# Substitutions in an antibody Fv designed against a MerR family regulator

The target is a MerR family transcriptional regulator from Secundilactobacillus, or possibly one domain of it.

Target sequence: MNTEEHDAFATFSKKVNWHLGIGDVSAATGVSQSQLRYWEQKGYISSEKVNGQNRKYSYETLIRVFMINNYIQQGFTLGAAEKKAAAHRETMELLKRSMVDRFQGISKIDGYPAINLGFVDDQQTEILYLVVKEDRTDVKIVEQD

Starting Fv: VH: QVQLQESGPGLVKPSETLSLTCTVSGFSYKNAVFHWVRQAPGKGLEWLGVIDIDEVDEYNTPFTSRLTISVDTSKNQFSLKLSSVTAADTAVYYCARADAKDGEHWGQGTLVTVSS VL: EIVLTQSPDFQSVTPKEKVTITCRASQSFDNQLHWYQQKPDQSPKLLIKHTSTLASGIPSRFSGSGSGTDFTLTINSLEAEDAATYYCQQTWTDPYTFGQGTKLEIK

Computed backbone of the complex, before any changes:
């Protein structure tokens, strides 16, 4: 991945913190506004309130609402669904940071899209690829020279 | 064909710990959520708690000090332990599995009587 | 905690007739109300999820409706096998709670 692609990825990650109204979150997730207010009261989600303005929610909060609702549909209680969503958020943050650090681009290996995760060694002789297939992802290490 | 079966002693003495096991068979356990519900004789249903294979759990508030729900994925078993039982804990205990795709499945229930 | 109060507690009903069971909640919530059937000596069985969605394999004579604090289970043209106790359940907030039950008997 060149510097331009890395910078674009970092910029995209920052843009996911858009401010959304409660109606936008409700429409996108299918969670009613009354449920969203209750979840916020419980501390499961949070918003920013600017003086004289309606509640605003981040895109990360939108994802959290979607995940909580999805776990509820799987049969979790609200409290347990929030615990699942919180654990997932931490994992996704680690994955995002790892990708910002490692991602170099997309290529093809054996006809499949392959994610280039950069050099695995200090001598910069071997590149780690994740080869994304229909039903699995394979790991390949390819010599540069 | 998901099947659930509760097992454990039918009689427990007051102040002791009630222990039950739910054995689950016939399906994949990924994304499944398990509940315990009880029903006192002649009374309605009372939800006790929930757990999944990642041990994410939650208990009904009156039971948080006495109730432990656990999972053993190697044995496909979910367990309930209720300490310091009294006659008020006499009930049929059900385990149930919820899955967004497969719906709900309940065990047959097991009666536990708390008596001296 | 949300208290669910069912009405009636008991009803004796003639086959083929329409039966209506109500569930009133102590506070308003959206569609997170479910209905269960429990026949004697059997475990509960889900009939209706999310107020009005029929569970898989449940006959179309069962239907659900309602909003806010007032919810209704309807059985159109009662069958003999519908003799059972019926429970509403809310899953909107913790703890999940059930109504006290409505027992239906066949005349």
């Amino acid at each position: 991945m060149n510097t331009e692609e890395h910078d674009a990825f970092a910029t995209f990650s920052k843009k996911v913190n858009w401010h959304l109204g409660i109606g936008d979150v409700s429409a996108a997730t299918g969670v009613s506004q009354s449920q969203l207010r209750y979840w916020e009261q419980k501390g499961y989600i949070s918003s920013e309130k600017v003086n004289g303005q309606n509640r605003k929610y981040s895109y990360e909060t939108l994802i959290r609402v979607f995940m909580i609702n999805n776990y509820i549909q799987q049969g979790f209680t609200l409290g347990a669904a929030e615990k699942k969503a919180a654990a997932h958020r931490e994992t996704m943050e680690l994955l995002k940071r790892s990708m910002v650090d490692r991602f170099q681009g997309i290529s093809k290996i054996d006809g499949y899209p392959a994610i280039n995760l950069g050099f695995v060694d200090d001598q910069q002789t071997e590149i780690l690829y994740l080869v994304v297939k229909e039903d699995r992802t394979d790991v390949k290490i390819v010599e540069q020279d | 064909q998901v099947q659930l079966q509760e097992s454990g002693p039918g009689l427990v003495k007051p102040s002791e710990t009630l222990s039950l096991t739910c054995t689950v068979s016939g399906f994949s356990y990924k994304n499944a959520v398990f509940h315990w519900v009880r029903q006192a004789p002649g009374k309605g249903l009372e939800w006790l708690g929930v757990i999944d294979i990642d041990e994410v759990d939650e208990y009904n508030t009156p039971f948080t000090s006495r109730l432990t729900i656990s999972v053993d994925t190697s044995k496909n078993q979910f367990s309930l332990k209720l300490s310091s039982v009294t006659a008020a804990d006499t009930a049929v205990y059900y385990c149930a599995r919820a899955d967004a795709k497969d719906g709900e499945h309940w065990g047959q229930g097991t009666l536990v009587t708390v008596s001296s | 905690e949300i208290v669910l109060t069912q009405s009636p507690d008991f009803q004796s009903v003639t086959p083929k007739e329409k039966v209506t069971i109500t569930c009133r909640a102590s506070q308003s919530f959206d569609n997170q109300l479910h209905w269960y059937q429990q026949k004697p000596d059997q475990s509960p069985k889900l009939l209706i999820k999310h107020t009005s969605t029929l569970a898989s394999g449940i006959p179309s004579r069962f239907s659900g409706s309602g909003s806010g604090t007032d919810f209704t289970l309807t059985i159109n043209s009662l069958e003999a096998e519908d003799a059972a106790t019926y429970y509403c359940q809310q899953t909107w907030t913790d703890p999940y709670t059930f109504g006290q039950g409505t027992k239906l008997e066949i005349k």

Numbering is sequential along each chain and follows no antibody scheme. Binder residues carry HC (heavy chain) or LC (light chain), and all others belong to the target.

The site includes the target loop G75–T77 and the helical residues flanking it: I72–Q74, L78–A80, K83 and K84. It extends to helical S34, Q35 and Y38 and to loop residues S32 and Y44. All structures and changes in binding come from computation, and none has been measured. Each mutant is made from the running best, initially the starting Fv, and compared with it.

## LC Y96K

LC Y96, in CDR-L3, lies against target T77 and hydrogen-bonds to the backbone of F76. In terms of predicted binding, LC Y96K is a large step backward from the running best. The mutant cannot be placed reliably on the target. Lysine probably lacks the broad surface needed to cover T77, and its charge would be costly to bury.

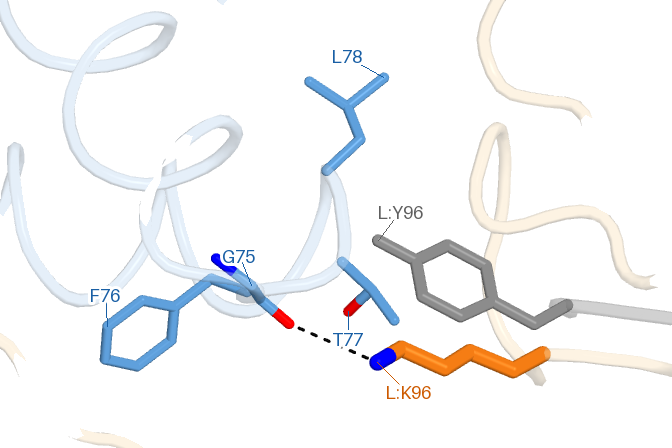
LC Y96K, with the old side chain in gray, the new one in orange and target G75, F76, T77 and L78 in blue. Dashes in these pictures mark polar contacts in a single prediction; the text goes by what most predictions agree on, which may be fewer bonds.

## HC D99S

HC D99, in CDR-H3, only grazes target Q74. The predicted binding call for HC D99S is a loss. No dependable model of the complex emerges, and so marginal an original contact does not explain the result.

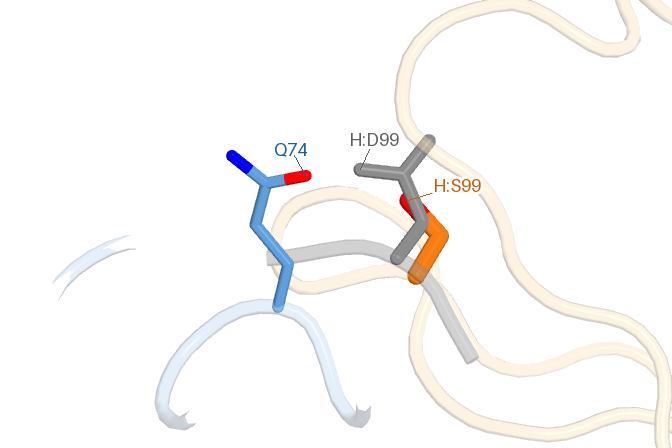
HC D99S beside target Q74.

## LC D94L

LC D94, in CDR-L3, rests against target L78 and hydrogen-bonds to the backbone of L78 and G79. The binder bearing LC D94L is expected to hold the target far less well than the running best. Its position on the target is uncertain. A carboxylate suits the exposed backbone amides at the start of a helix, and leucine, though similar in size, would presumably leave them without a partner.

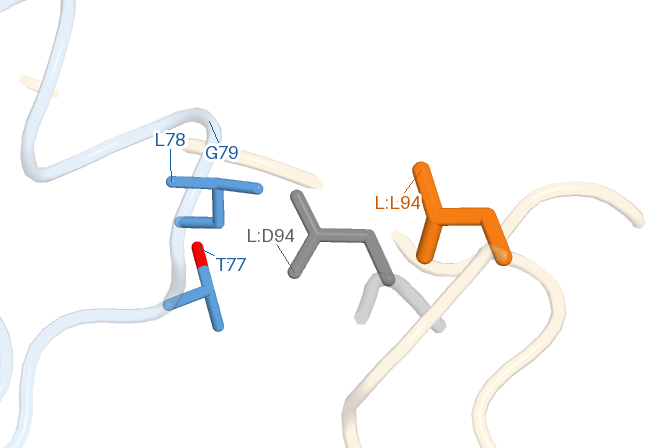
LC D94L with target T77, L78 and G79.

## LC T93G

LC T93, also in CDR-L3, hydrogen-bonds to target Y38. For this binder, LC T93G is predicted to help binding, and the mutant becomes the running best. The glycine hardly reaches Y38, but neighboring LC D94 gains a hydrogen bond from its backbone to Y38 and another hydrogen bond to Y44. Glycine's conformational freedom may let the loop settle so that LC D94 engages the target more fully.

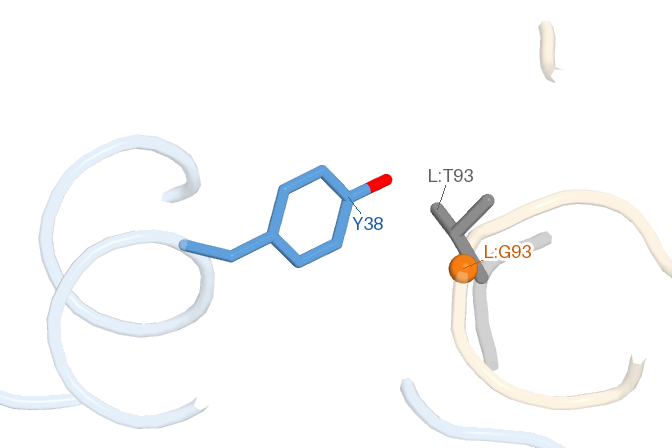
LC T93G beside target Y38.

## HC D52W

HC D52, in CDR-H2, contacts target F76 and K84 and forms a salt bridge with the lysine. Comparing HC D52W with the running best, the computed advantage lies heavily with the running best. The modelling yields no trustworthy bound arrangement. Tryptophan removes a countercharge for K84 and is probably too bulky for the space beside F76.

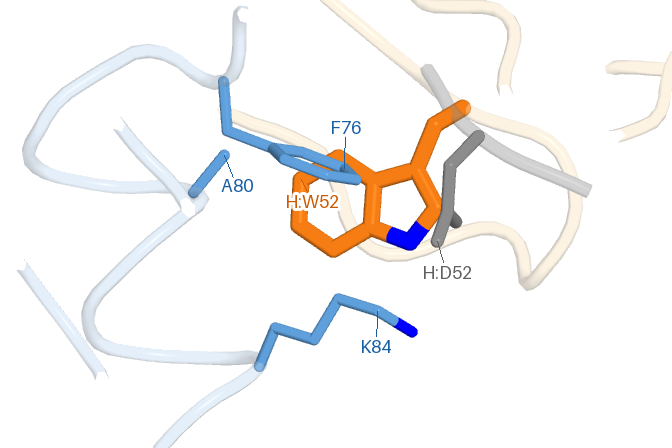
HC D52W with target F76, A80 and K84.

## HC E58L

HC E58, in CDR-H2, sits against target G79 and hydrogen-bonds to T77 and to the backbone of G79 and A80. In terms of modelled binding, HC E58L is a large step backward. No convincing complex is found. The glutamate appears to cap the same helix end as LC D94, a role that a hydrocarbon side chain cannot fill.

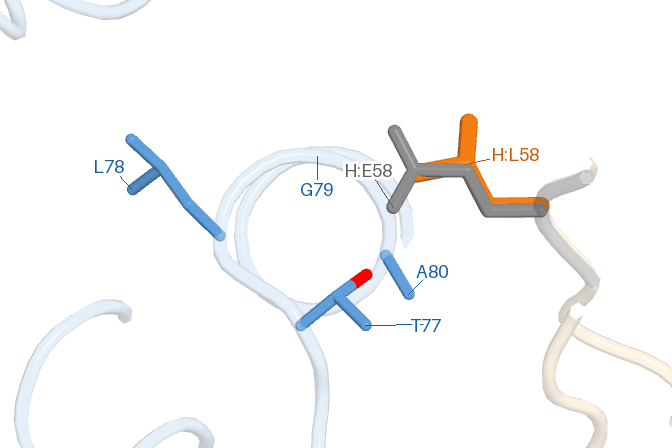
HC E58L with target T77, L78, G79 and A80.

## LC Y96W

In the running best, LC Y96 still contacts target T77 and bonds to the F76 backbone. The computed binding call for LC Y96W is a gain, and the substitution is carried forward with LC T93G. Tryptophan gives up the hydrogen bond but lies across both G75 and T77. Taken with the lysine mutant, this suggests that aromatic coverage of the loop matters more here than a polar tip.

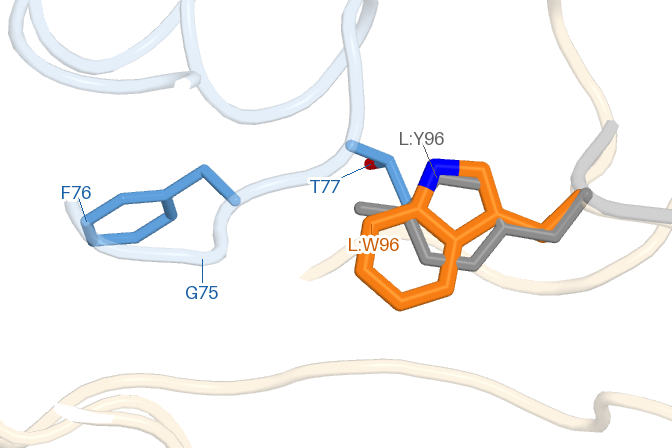
LC Y96W with target G75, F76 and T77.

## HC V56T

HC V56, in CDR-H2, leans against target K83 and K84. The binder bearing HC V56T is predicted to hold the target about as well as the running best, so valine stays. Threonine keeps both contacts, probably because it has nearly the same branched shape.

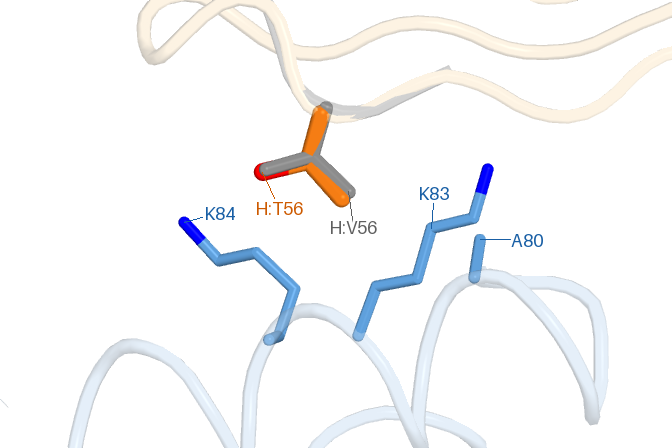
HC V56T with target A80, K83 and K84.

## LC P95T

LC P95 lies between LC D94 and LC W96 in CDR-L3 and has no persistent target contact. LC P95T is predicted to hinder binding. Threonine likewise stays off the target, but the contacts of its neighbors change. LC D94 loses its packing and hydrogen bond with L78, gaining instead a salt bridge to K42 and packing against K42 and Y44, while LC W96 loses G75. Proline probably holds the loop in a shape that presents both neighbors to the site, and the new salt bridge does not appear to compensate.

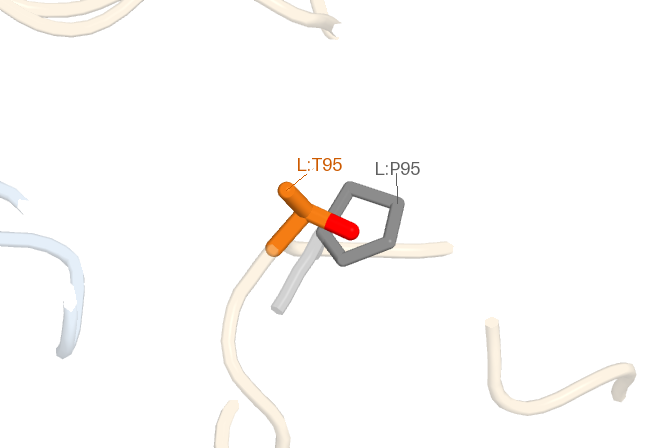
LC P95T, with no target residue near enough to draw.

## HC Y29M

HC Y29, in CDR-H1, makes no lasting contact with the target. HC Y29M against the running best is roughly a tie in predicted binding, and it is not retained. Methionine makes no lasting contact either, which probably explains the tolerance.

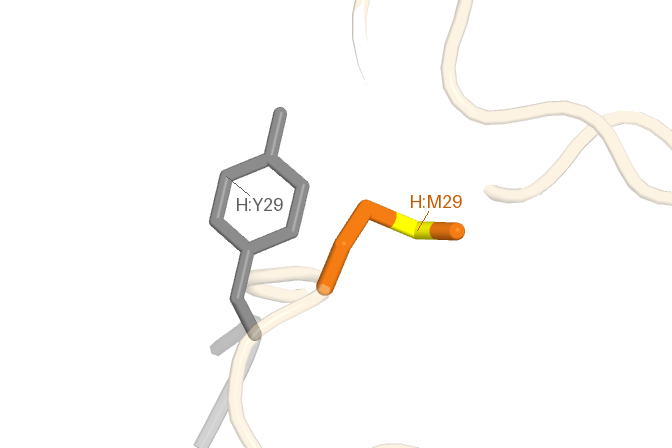
HC Y29M, with no target residue within drawing range.

## HC K101I

HC K101 belongs to CDR-H3 but does not consistently meet the target. In terms of computed binding, HC K101I is neither a gain nor a loss, and lysine stays. Isoleucine adds no stable contact. On the other chain, LC D30 loses its hydrogen bond to target S34, which suggests that this bond alone contributes little.

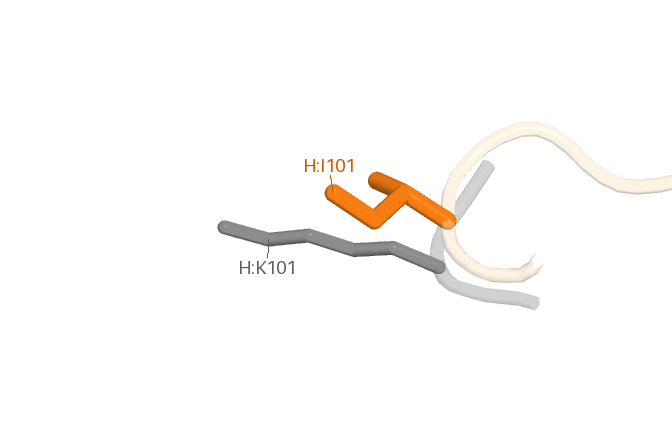
HC K101I, with no target residue close enough to show.

## LC W92N

LC W92, in CDR-L3, lies against target Q35 and Y38. The predicted binding call for LC W92N is a loss. Asparagine hydrogen-bonds to Q35 but gives up the ring's packing, and the hydrogen bonds from LC D30 to S34 and from LC Q32 to Q35 disappear. A small polar group seems a poor exchange for a broad surface against this helix.

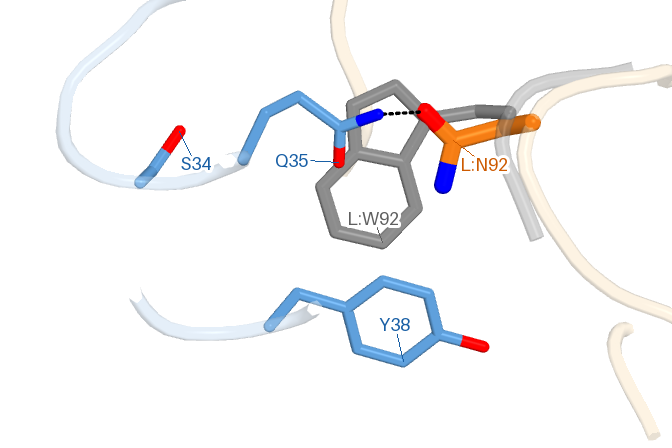
LC W92N with target S34, Q35 and Y38.

## HC D99S alongside LC T93G and LC Y96W

HC D99S is now made in a running best with both light-chain substitutions, where the aspartate still only brushes target Q74. This mutant is expected to hold the target about as well as the running best and is not retained. Serine makes the same faint contact. The earlier penalty thus seems to depend on the background, perhaps because the revised CDR-L3 makes the complex more tolerant.

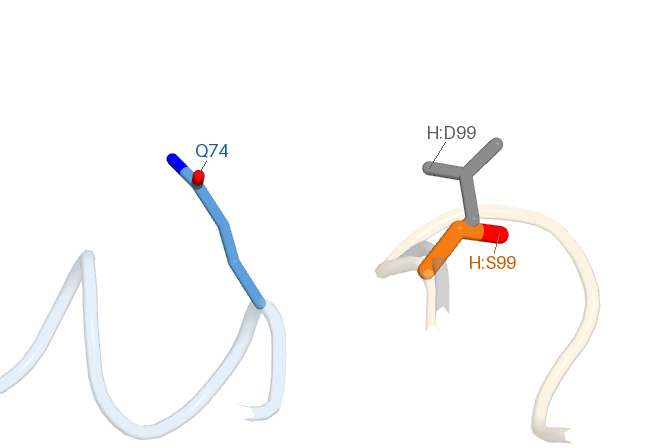
HC D99S near target Q74.

## HC E58L alongside LC T93G and LC Y96W

In this background, HC E58 contacts target G79 and hydrogen-bonds to T77 and the A80 backbone. HC E58L again hinders predicted binding, though by a smaller margin. Leucine can now be placed, touching G79 and A80 without the hydrogen bonds, while HC D52 loses its packing against K84. Both results suggest that nonpolar contact cannot replace hydrogen bonding at this helix end.

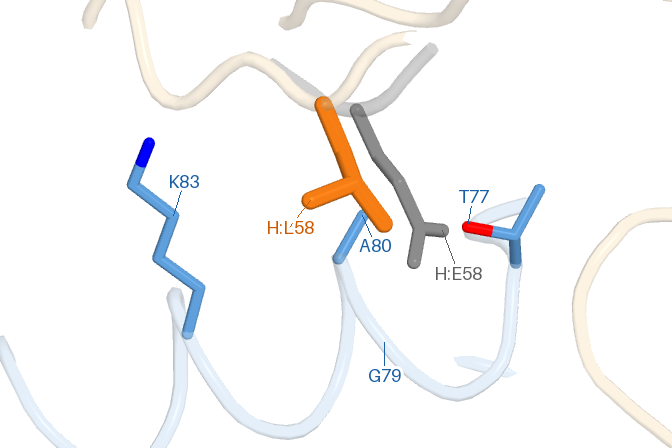
HC E58L with target T77, G79, A80 and K83.

## LC W92V

LC W92V puts a small hydrophobic side chain in place of the ring that covers target Q35 and Y38. The predicted advantage in binding goes to the running best. Valine only skims Q35, Y38 and L78, although LC W96 gains contact with F76. Since asparagine also falls short, the position probably needs the reach and flat face of tryptophan more than hydrophobicity alone.

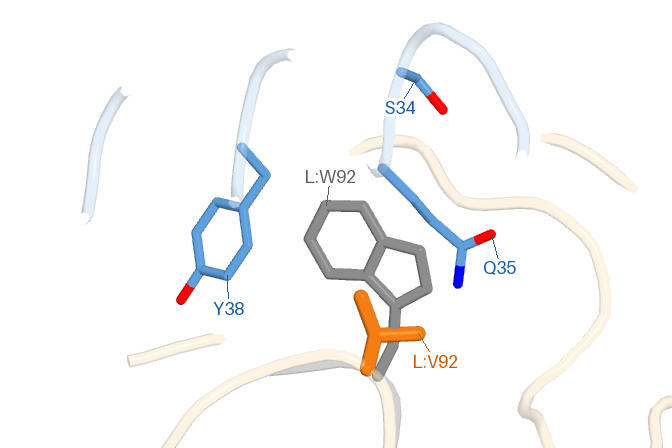
LC W92V with target S34, Q35 and Y38.

## LC Q27V

LC Q27, in CDR-L1, makes glancing contact with target Y38. In terms of modelled binding, LC Q27V is neither a gain nor a loss, and glutamine stays. Valine has no regular target contact, so the original one probably matters little.

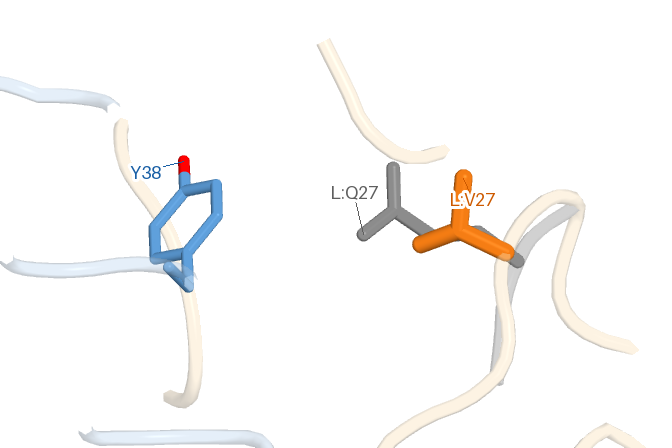
LC Q27V beside target Y38.

## LC D30H

LC D30, in CDR-L1, hydrogen-bonds to target S32 and S34. The computed binding call for LC D30H is a loss. Histidine rests against S32 but makes neither bond. Because the HC K101I mutant loses the S34 bond without evident cost, the penalty may reflect the loss of the S32 bond, of both together, or of the negative charge.

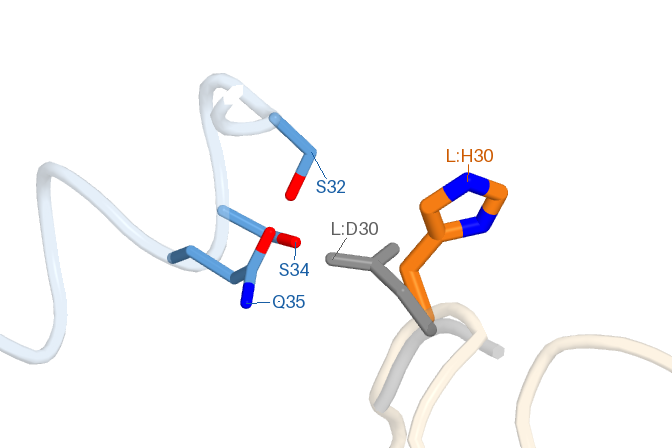
LC D30H with target S32, S34 and Q35.

## The Fv with LC T93G and LC Y96W

The best design overall carries LC T93G and LC Y96W. It is predicted to bind far better than the starting Fv, although its interface is modelled with only moderate confidence.

Final Fv: VH: QVQLQESGPGLVKPSETLSLTCTVSGFSYKNAVFHWVRQAPGKGLEWLGVIDIDEVDEYNTPFTSRLTISVDTSKNQFSLKLSSVTAADTAVYYCARADAKDGEHWGQGTLVTVSS VL: EIVLTQSPDFQSVTPKEKVTITCRASQSFDNQLHWYQQKPDQSPKLLIKHTSTLASGIPSRFSGSGSGTDFTLTINSLEAEDAATYYCQQTWGDPWTFGQGTKLEIK

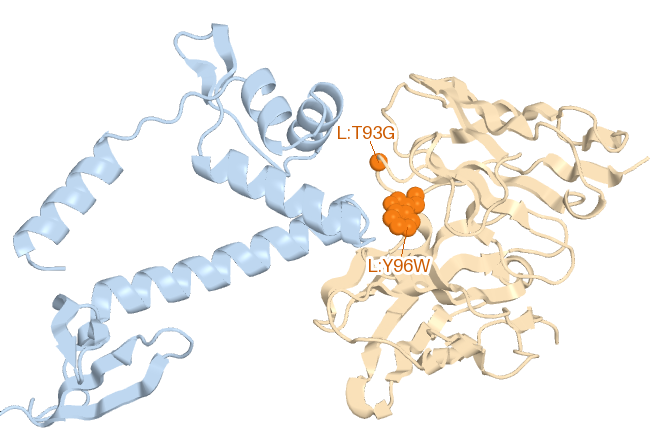
The whole final complex, with the target in pale blue, the binder in pale orange and the LC T93G and LC Y96W substitutions as orange spheres.

The predictions favor a binder that meets this target's polar groups with carboxylates. LC D94 and HC E58 engage the start of the L78–A80 helix, HC D52 pairs with K84, and LC D30 bonds to S32 and S34. They also favor large aromatic side chains, with LC W96 over G75 and T77 and LC W92 against Q35 and Y38. Between these tryptophans, flexible LC G93 and rigid LC P95 appear to give CDR-L3 a suitable shape.

The substitutions tried at HC Y29, HC V56, HC K101 and LC Q27 leave predicted binding about the same, while HC D99S is at best neutral. The predictions disfavor replacing the anchoring carboxylates with hydrophobic or bulky residues, putting lysine at LC position 96, shrinking LC W92, and exchanging LC P95 for threonine, even though that proline has no lasting target contact of its own.